Interviewer: What surface does the binder cover on TsaE, the tRNA threonylcarbamoyladenosine biosynthesis protein from an Acetobacteraceae bacterium? We start with a 75-residue minibinder.

The target sequence: MDTHLNSPILSSEIQFRSQKELEDFAALLAQDAVLGTCFALHGEMGVGKSTFARAFIRAYCQDSEMEVPSPSFALVQNYGTNAELFHYDLWRLEDGSSLEELDWDAAEEGIMLVEWPEHAGEYLPSNAVHLFLSLNEGLSEEAPRLLRWDGEKNFMRKLSSLKETILKQPLSHSS

The starting binder: MIRALSRSELISLRFMADSLEAVARHEDQMTEEEKERLERYREVFARGLRGEASYREIKEAYMEFYELVEEIRRR

Computed backbone of the complex, before any changes:
Amino acid sequence: MDTHLNSPILSSEIQFRSQKELEDFAALLAQDAVLGTCFALHGEMGVGKSTFARAFIRAYCQDSEMEVPSPSFALVQNYGTNAELFHYDLWRLEDGSSLEELDWDAAEEGIMLVEWPEHAGEYLPSNAVHLFLSLNEGLSEEAPRLLRWDGEKNFMRKLSSLKETILKQPLSHSS
Amino acid sequence: MIRALSRSELISLRFMADSLEAVARHEDQMTEEEKERLERYREVFARGLRGEASYREIKEAYMEFYELVEEIRRR
């Protein structure tokens, strides 16, 4: 008996060929977001975490033109019909115990996008889907972006499938 | 005195160490002072992976590491 060898190499990374691909990846991921999911956005300052979060939020809210201001001072902003999507930027967070004052309990029941998740320390949900955004080559702000991911197997499969979808798209910014 | 890092903290620390090594491949673009700073951060992350640094110390080194990268990019 031949059991189909399911040896698709599950990808754990994508190299974006453009900012549009990063935005499209985020938008597709938003379509799979469900209550109770936490997306932990790791990466250096200026690498594109906020661009990723904005594309995700615009797709989730089905409003490609909406304003998505950075919550770097407020630390949290809500979105969605029932305020169920929580966008955090924890760079300025002094202490993870302060997260209760930022609706952290409610956010864990909703959908979380967390920039600088390192500052949440032990309070980060154990089921977080980790997204590691980095520059692929060089130190230039124009360097290609690499996204790596780690999470439970269901999300590993989803993200690998999203990669295939993105990379099949033609790369074209002009006619 | 130094508590064990949580799973999430260990995941973050491994990313910090990997990020530093990616930058370190471009040491030819750094001054000697910048290379010395980078080595200090590398040592903190390495101690963290051995359970010999607090997460606060690791997080502080990570923030300083990113400030170094921004300084390099701006010149």

Designer: It covers a patch of strands, loops and a short helix. The binder's first helix lies across the target's H42, L124, H130 and F132, while its third runs past the target's E118, H119, W116 and E44. All structures and binding effects here are predictions from modelled interfaces, not measurements. Each mutant is compared with the template, the best design so far.

Interviewer: What does V23Y, written V23->Y, do as part of V23->Y/K59->Q/R73->K?

Designer: Computed binding goes down sharply. In the template, V23 touches the target's L139, K59 rests against its H119, and R73 forms a salt bridge with its E44. The mutant cannot be placed reliably on the target, so its contacts are unknown and no single edit can be blamed.

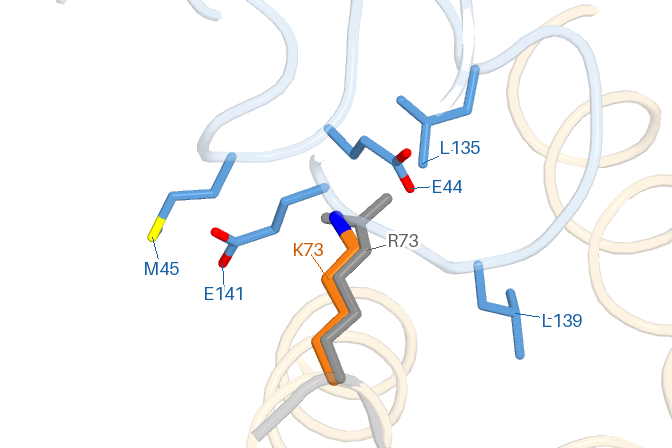
R73->K overlaid on the earlier pose near the target's E44, L139 and E141, with the old side chain gray, the new one orange and target residues blue. Here and below, any dashes link polar atoms that lie close in one sampled model; only those that persist from model to model count as bonds in the text.

Interviewer: What about S8->N/D18->E, both in the first helix?

Designer: The pair is computed to be favorable and enters the template. Serine only leaned on the target's L124, whereas asparagine also hydrogen-bonds to the target's H130 and the backbone of L124 and P125. Glutamate, a carbon longer than aspartate, reaches the target's R148 for a new salt bridge. Either edit, or both, could account for the gain.

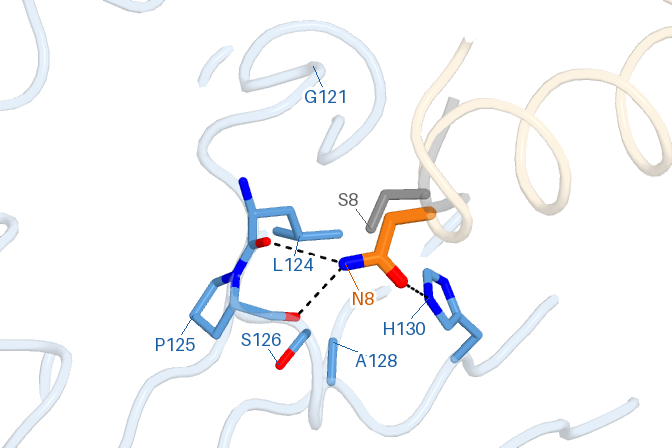
S8->N beside the target's L124, P125 and H130.

Interviewer: And S12->R, in the same helix?

Designer: Computed binding goes down. Arginine lies against the target's H42 and E118, which serine only grazed, but forms no salt bridge. Neighboring contacts rearrange, with the binder's F15 leaving the target's H42 and its E9 leaving G121. A long, charged side chain may crowd this spot.

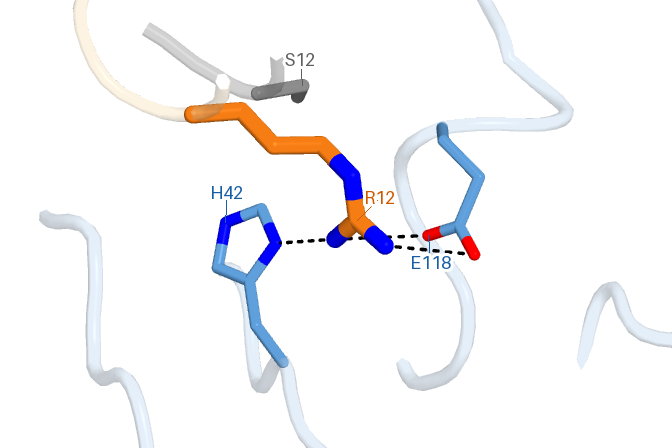
S12->R with the target's H42 and E118.

Interviewer: What happens with R73->G, in the third helix?

Designer: That is computed to be unfavorable. Glycine gives up the salt bridge to the target's E44 and the hydrogen bond to its L139 backbone. Those losses probably explain the drop, though glycine also tends to destabilize helices.

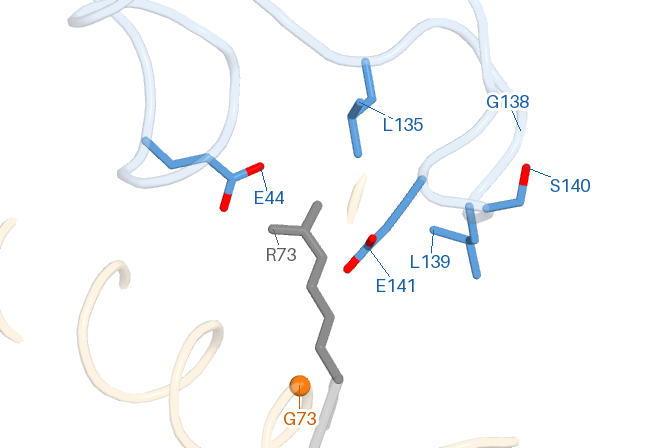
R73->G near the target's E44 and L139.

Interviewer: How does F15->A fare?

Designer: It brings a large fall in computed binding. The phenylalanine ring spans the target's H42, G43 and F132, while alanine reaches only F132. A methyl group apparently leaves too much of this surface uncovered.

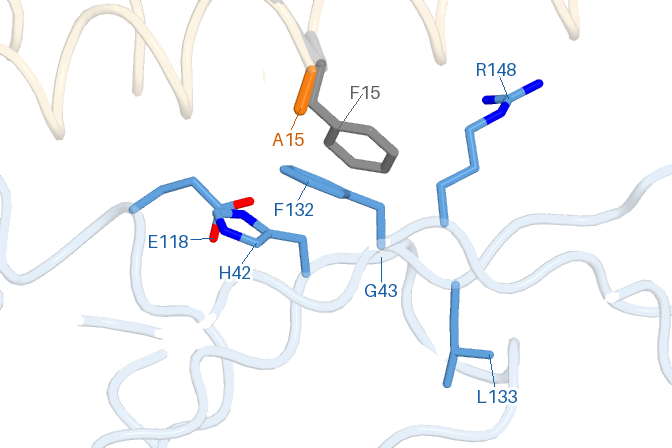
F15->A facing the target's H42, G43 and F132.

Interviewer: And S19->Q, one helical turn along?

Designer: Computed binding goes up, so Q19 joins the template. Serine had no lasting contact, and the longer glutamine just brushes the target's E44 and S134. Meanwhile, the binder's H26 loses its hydrogen bond to the target's G138 backbone. These contacts do little to explain the gain.

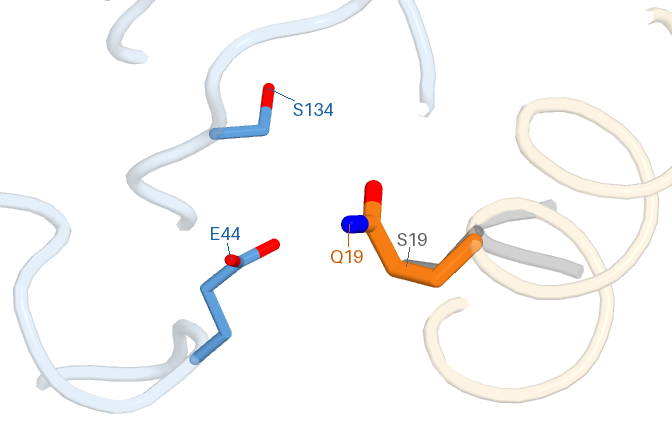
S19->Q near the target's E44 and S134.

Interviewer: What does R3->Q/K59->Q do?

Designer: The combination is computed to be unfavorable. R3, in the binder's opening loop, touches the target's E122, and glutamine loses that contact. Q59 still meets the target's H119. Both edits remove positive charge near an acidic surface, which may matter, but their effects cannot be separated.

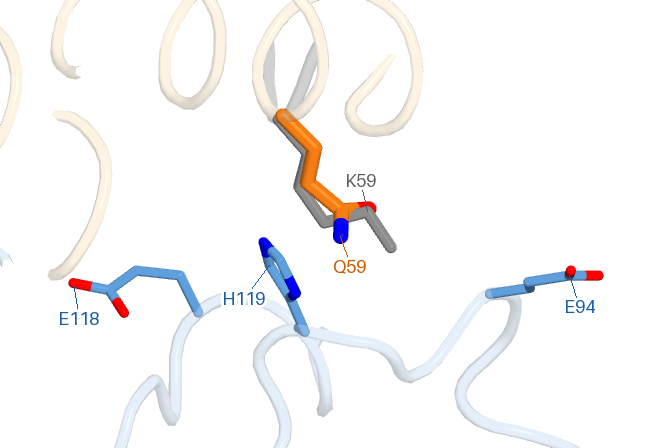
K59->Q among the target's E94, E118 and H119.

Interviewer: What about V69->I, in the third helix?

Designer: Computed binding is essentially unchanged, and the template keeps valine. Both residues only skim the target's E44, so the extra carbon seems to find nothing to fill.

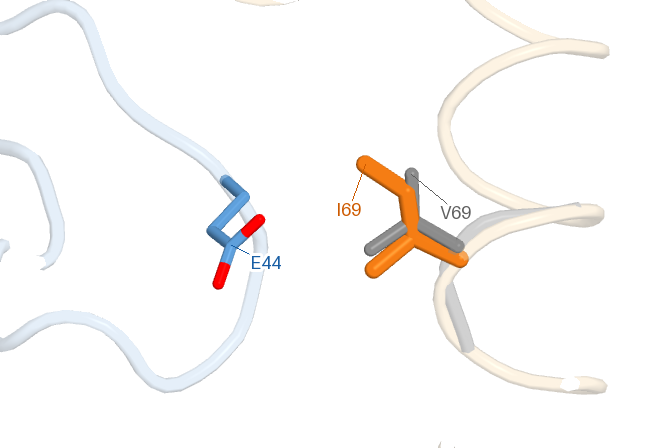
V69->I next to the target's E44.

Interviewer: And F15->Y?

Designer: On this template, computed binding goes down. Tyrosine keeps the target's H42 and F132 but loses G43. Its added hydroxyl makes no hydrogen bond here, and may fit poorly in these particular surroundings.

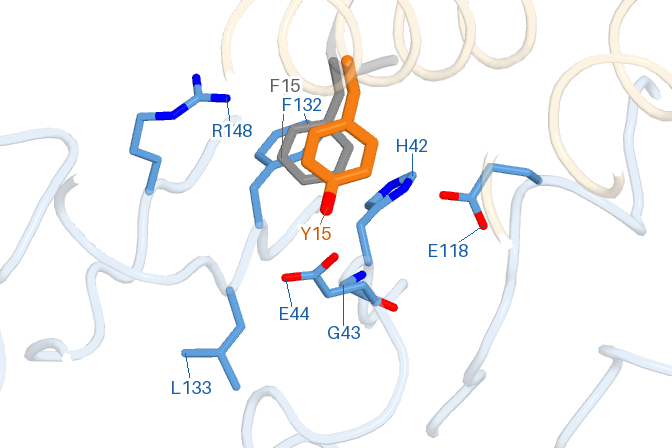
F15->Y with the target's H42, G43 and F132.

Interviewer: What comes of S12->M/F15->Y/E70->R?

Designer: It is computed to be strongly unfavorable. The binder settles in a different position, where M12 only grazes the target's E118, Y15 has no stable partner, and E9 loses the target's G121 and E122. Replacing E70 removes a like charge near the target's E44, but arginine gains no contact. Which edit moves the binder is unclear.

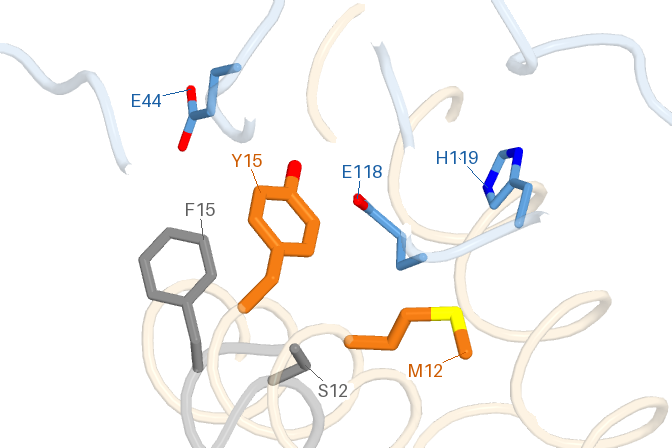
F15->Y and S12->M near the target's E44, E118 and H119, with the old binder overlaid on the new pose.

Interviewer: How about I11->L/E18->M/Y66->E?

Designer: Computed binding drops. L11 keeps the target's H130 but loses F132, and neutral M18 cannot maintain the salt bridge to R148. E66 hydrogen-bonds to the target's M45 backbone, but replaces an aromatic ring with a negative charge beside the target's E44. Any of these could outweigh the new contacts, which include a salt bridge from the binder's R7 to the target's D150.

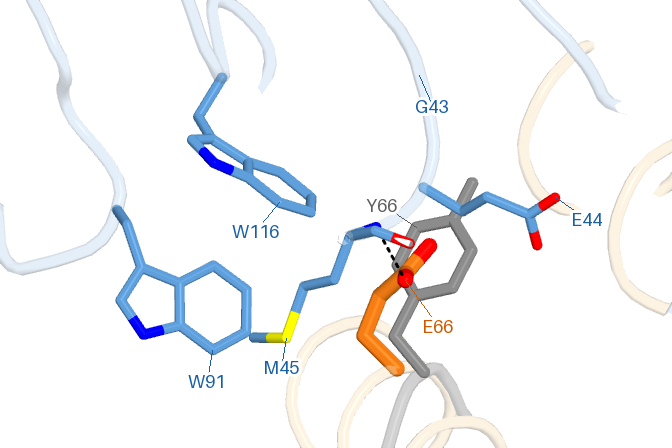
Y66->E among the target's E44, M45, W91 and W116.

Interviewer: And K59->E/E70->L, both in the third helix?

Designer: Together they are computed to be unfavorable. E59 gains a hydrogen bond to the target's H119, and L70 removes a like charge near its E44 without making contact. However, the binder's Y62 loses its hydrogen bond to the target's E118. Reversing the charge at 59, so near that glutamate, may be costly.

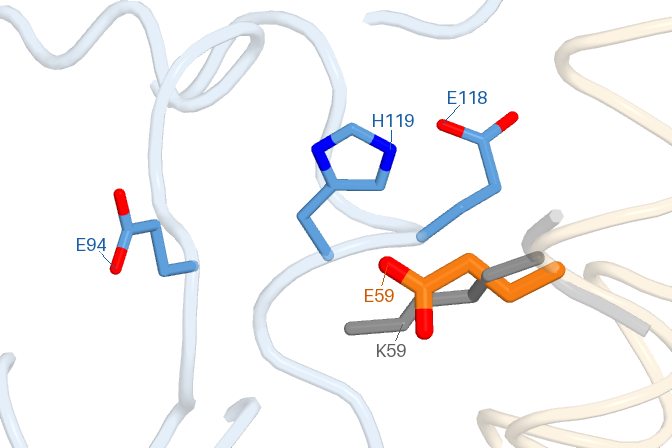
K59->E near the target's E94, E118 and H119.

Interviewer: What does N8->S/F15->Y/Q19->M give?

Designer: Computed binding goes down. Serine forfeits asparagine's hydrogen bonds to the target's L124, P125 and H130. Y15 does bond to the target's G43 backbone, and M19 rests against its E44, but these additions apparently fail to compensate.

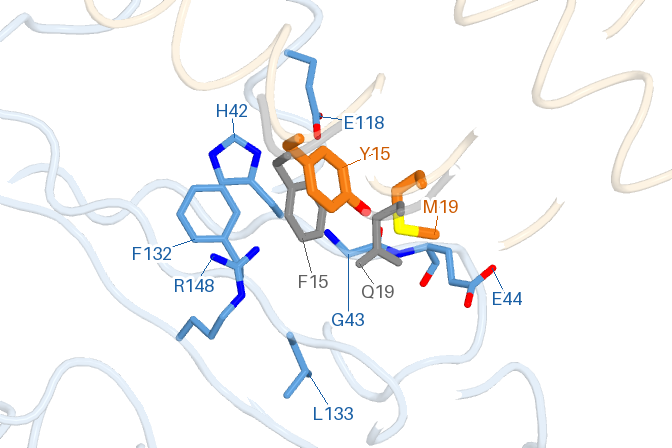
F15->Y and Q19->M near the target's G43, E44 and F132.

Interviewer: What about F15->I/E18->A/Y62->F?

Designer: This mutant is computed to be highly unfavorable. No dependable bound arrangement emerges, so I can only describe what is removed: the ring against the target's F132, the charge paired with its R148, and the hydroxyl available to its E118. Their separate costs are unknown.

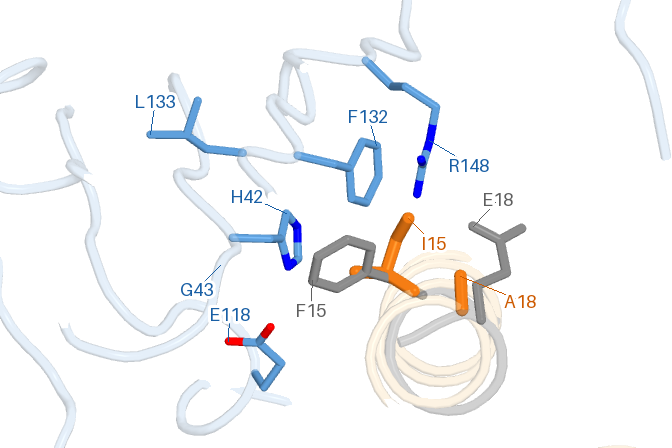
F15->I and E18->A near the target's H42, F132 and R148.

Interviewer: And Y55->W, in the third helix?

Designer: Computed binding stays about level, so the template is unchanged. Tryptophan does what tyrosine did, hydrogen-bonding to the target's E118 backbone and lying against E118 and G121. Either aromatic side chain seems to suit the site.

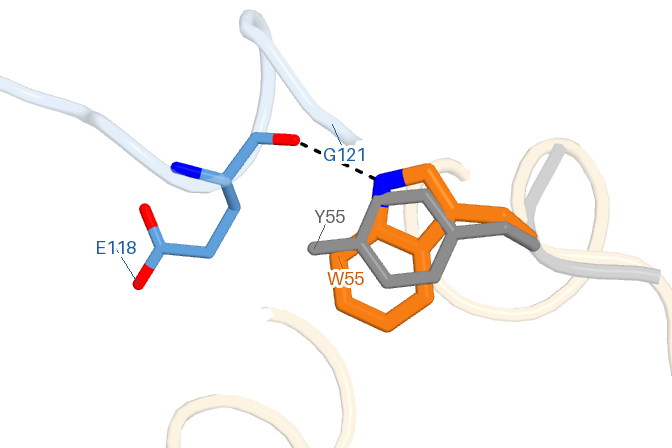
Y55->W beside the target's E118 and G121.

Interviewer: How does N8->A/F15->Y turn out?

Designer: Computed binding goes down steeply. Alanine's side chain cannot make hydrogen bonds, and the binder slides, leaving A8 against the target's E118, G121 and L124, and Y15 against only F132. The drop is larger than with F15->Y alone, suggesting that N8 helps hold the helix in place.

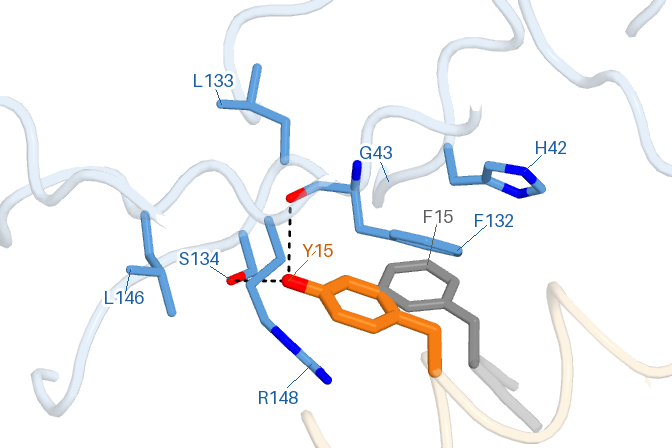
F15->Y near the target's H42, F132 and R148.

Interviewer: What happens with S12->M/F15->Y/Y55->W?

Designer: Computed binding goes up, and this becomes the template. Methionine nestles among the target's H42, E118, L124 and H130, where serine made only glancing contact. Y15 now lies against the target's F132 and R148, while W55 preserves the bond to its E118 backbone. The binder's Y62 loses E118, but K59 now touches it.

Plausibly, flexible, uncharged M12 covers H42 and lets the ring at 15 sit elsewhere. Yet M12 and Y15 are also in the strongly unfavorable mutant with E70->R, and W55 alone changes little, so the credit belongs to the combination.

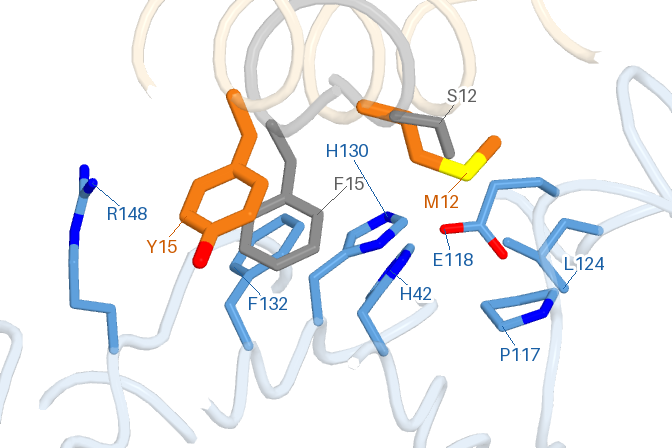
F15->Y and S12->M among the target's H42, E118, L124, H130, F132 and R148.

Interviewer: Which design is best overall?

Designer: That one, carrying S8->N/S12->M/F15->Y/D18->E/S19->Q/Y55->W. Its computed binding is far above the starting binder's, and its interface is modelled with confidence.

Its sequence: MIRALSRNELIMLRYMAEQLEAVARHEDQMTEEEKERLERYREVFARGLRGEASWREIKEAYMEFYELVEEIRRR

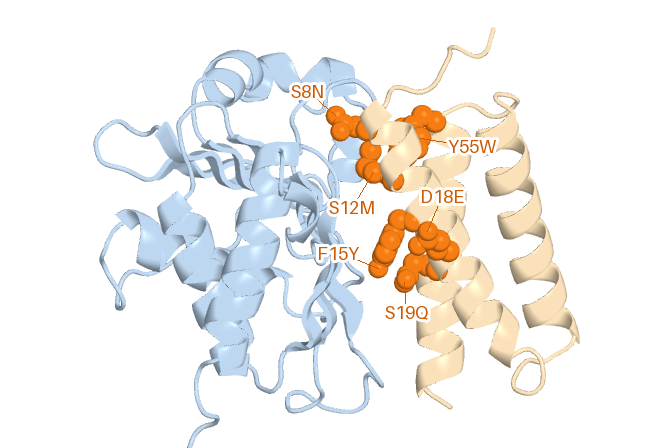
The final complex, with the target pale blue, the binder pale orange and side chains that differ from the start as orange spheres.

Interviewer: So what does this target want from a binder?

Designer: In the first helix, the predictions favor asparagine at 8 to bond with the target's L124, P125 and H130, isoleucine at 11 against its H130 and F132, and glutamate at 18 to reach its R148. Position 15 needs an aromatic ring over the target's F132: phenylalanine beside S12, or tyrosine together with M12 and W55. Glutamine at 19 is favored for unclear reasons.

In the third helix, they favor an aromatic at 55 that can hydrogen-bond to the target's E118 backbone, and arginine at 73 for its E44. The best design also keeps M63 and Y66 against the target's W116, and the positive R3 and K59 near its E122 and E118.

They argue against alanine at 15, arginine at 12 and glycine at 73. Shortening N8 or putting glutamate at 59 or 66 also looks risky, although that evidence comes only from combined edits.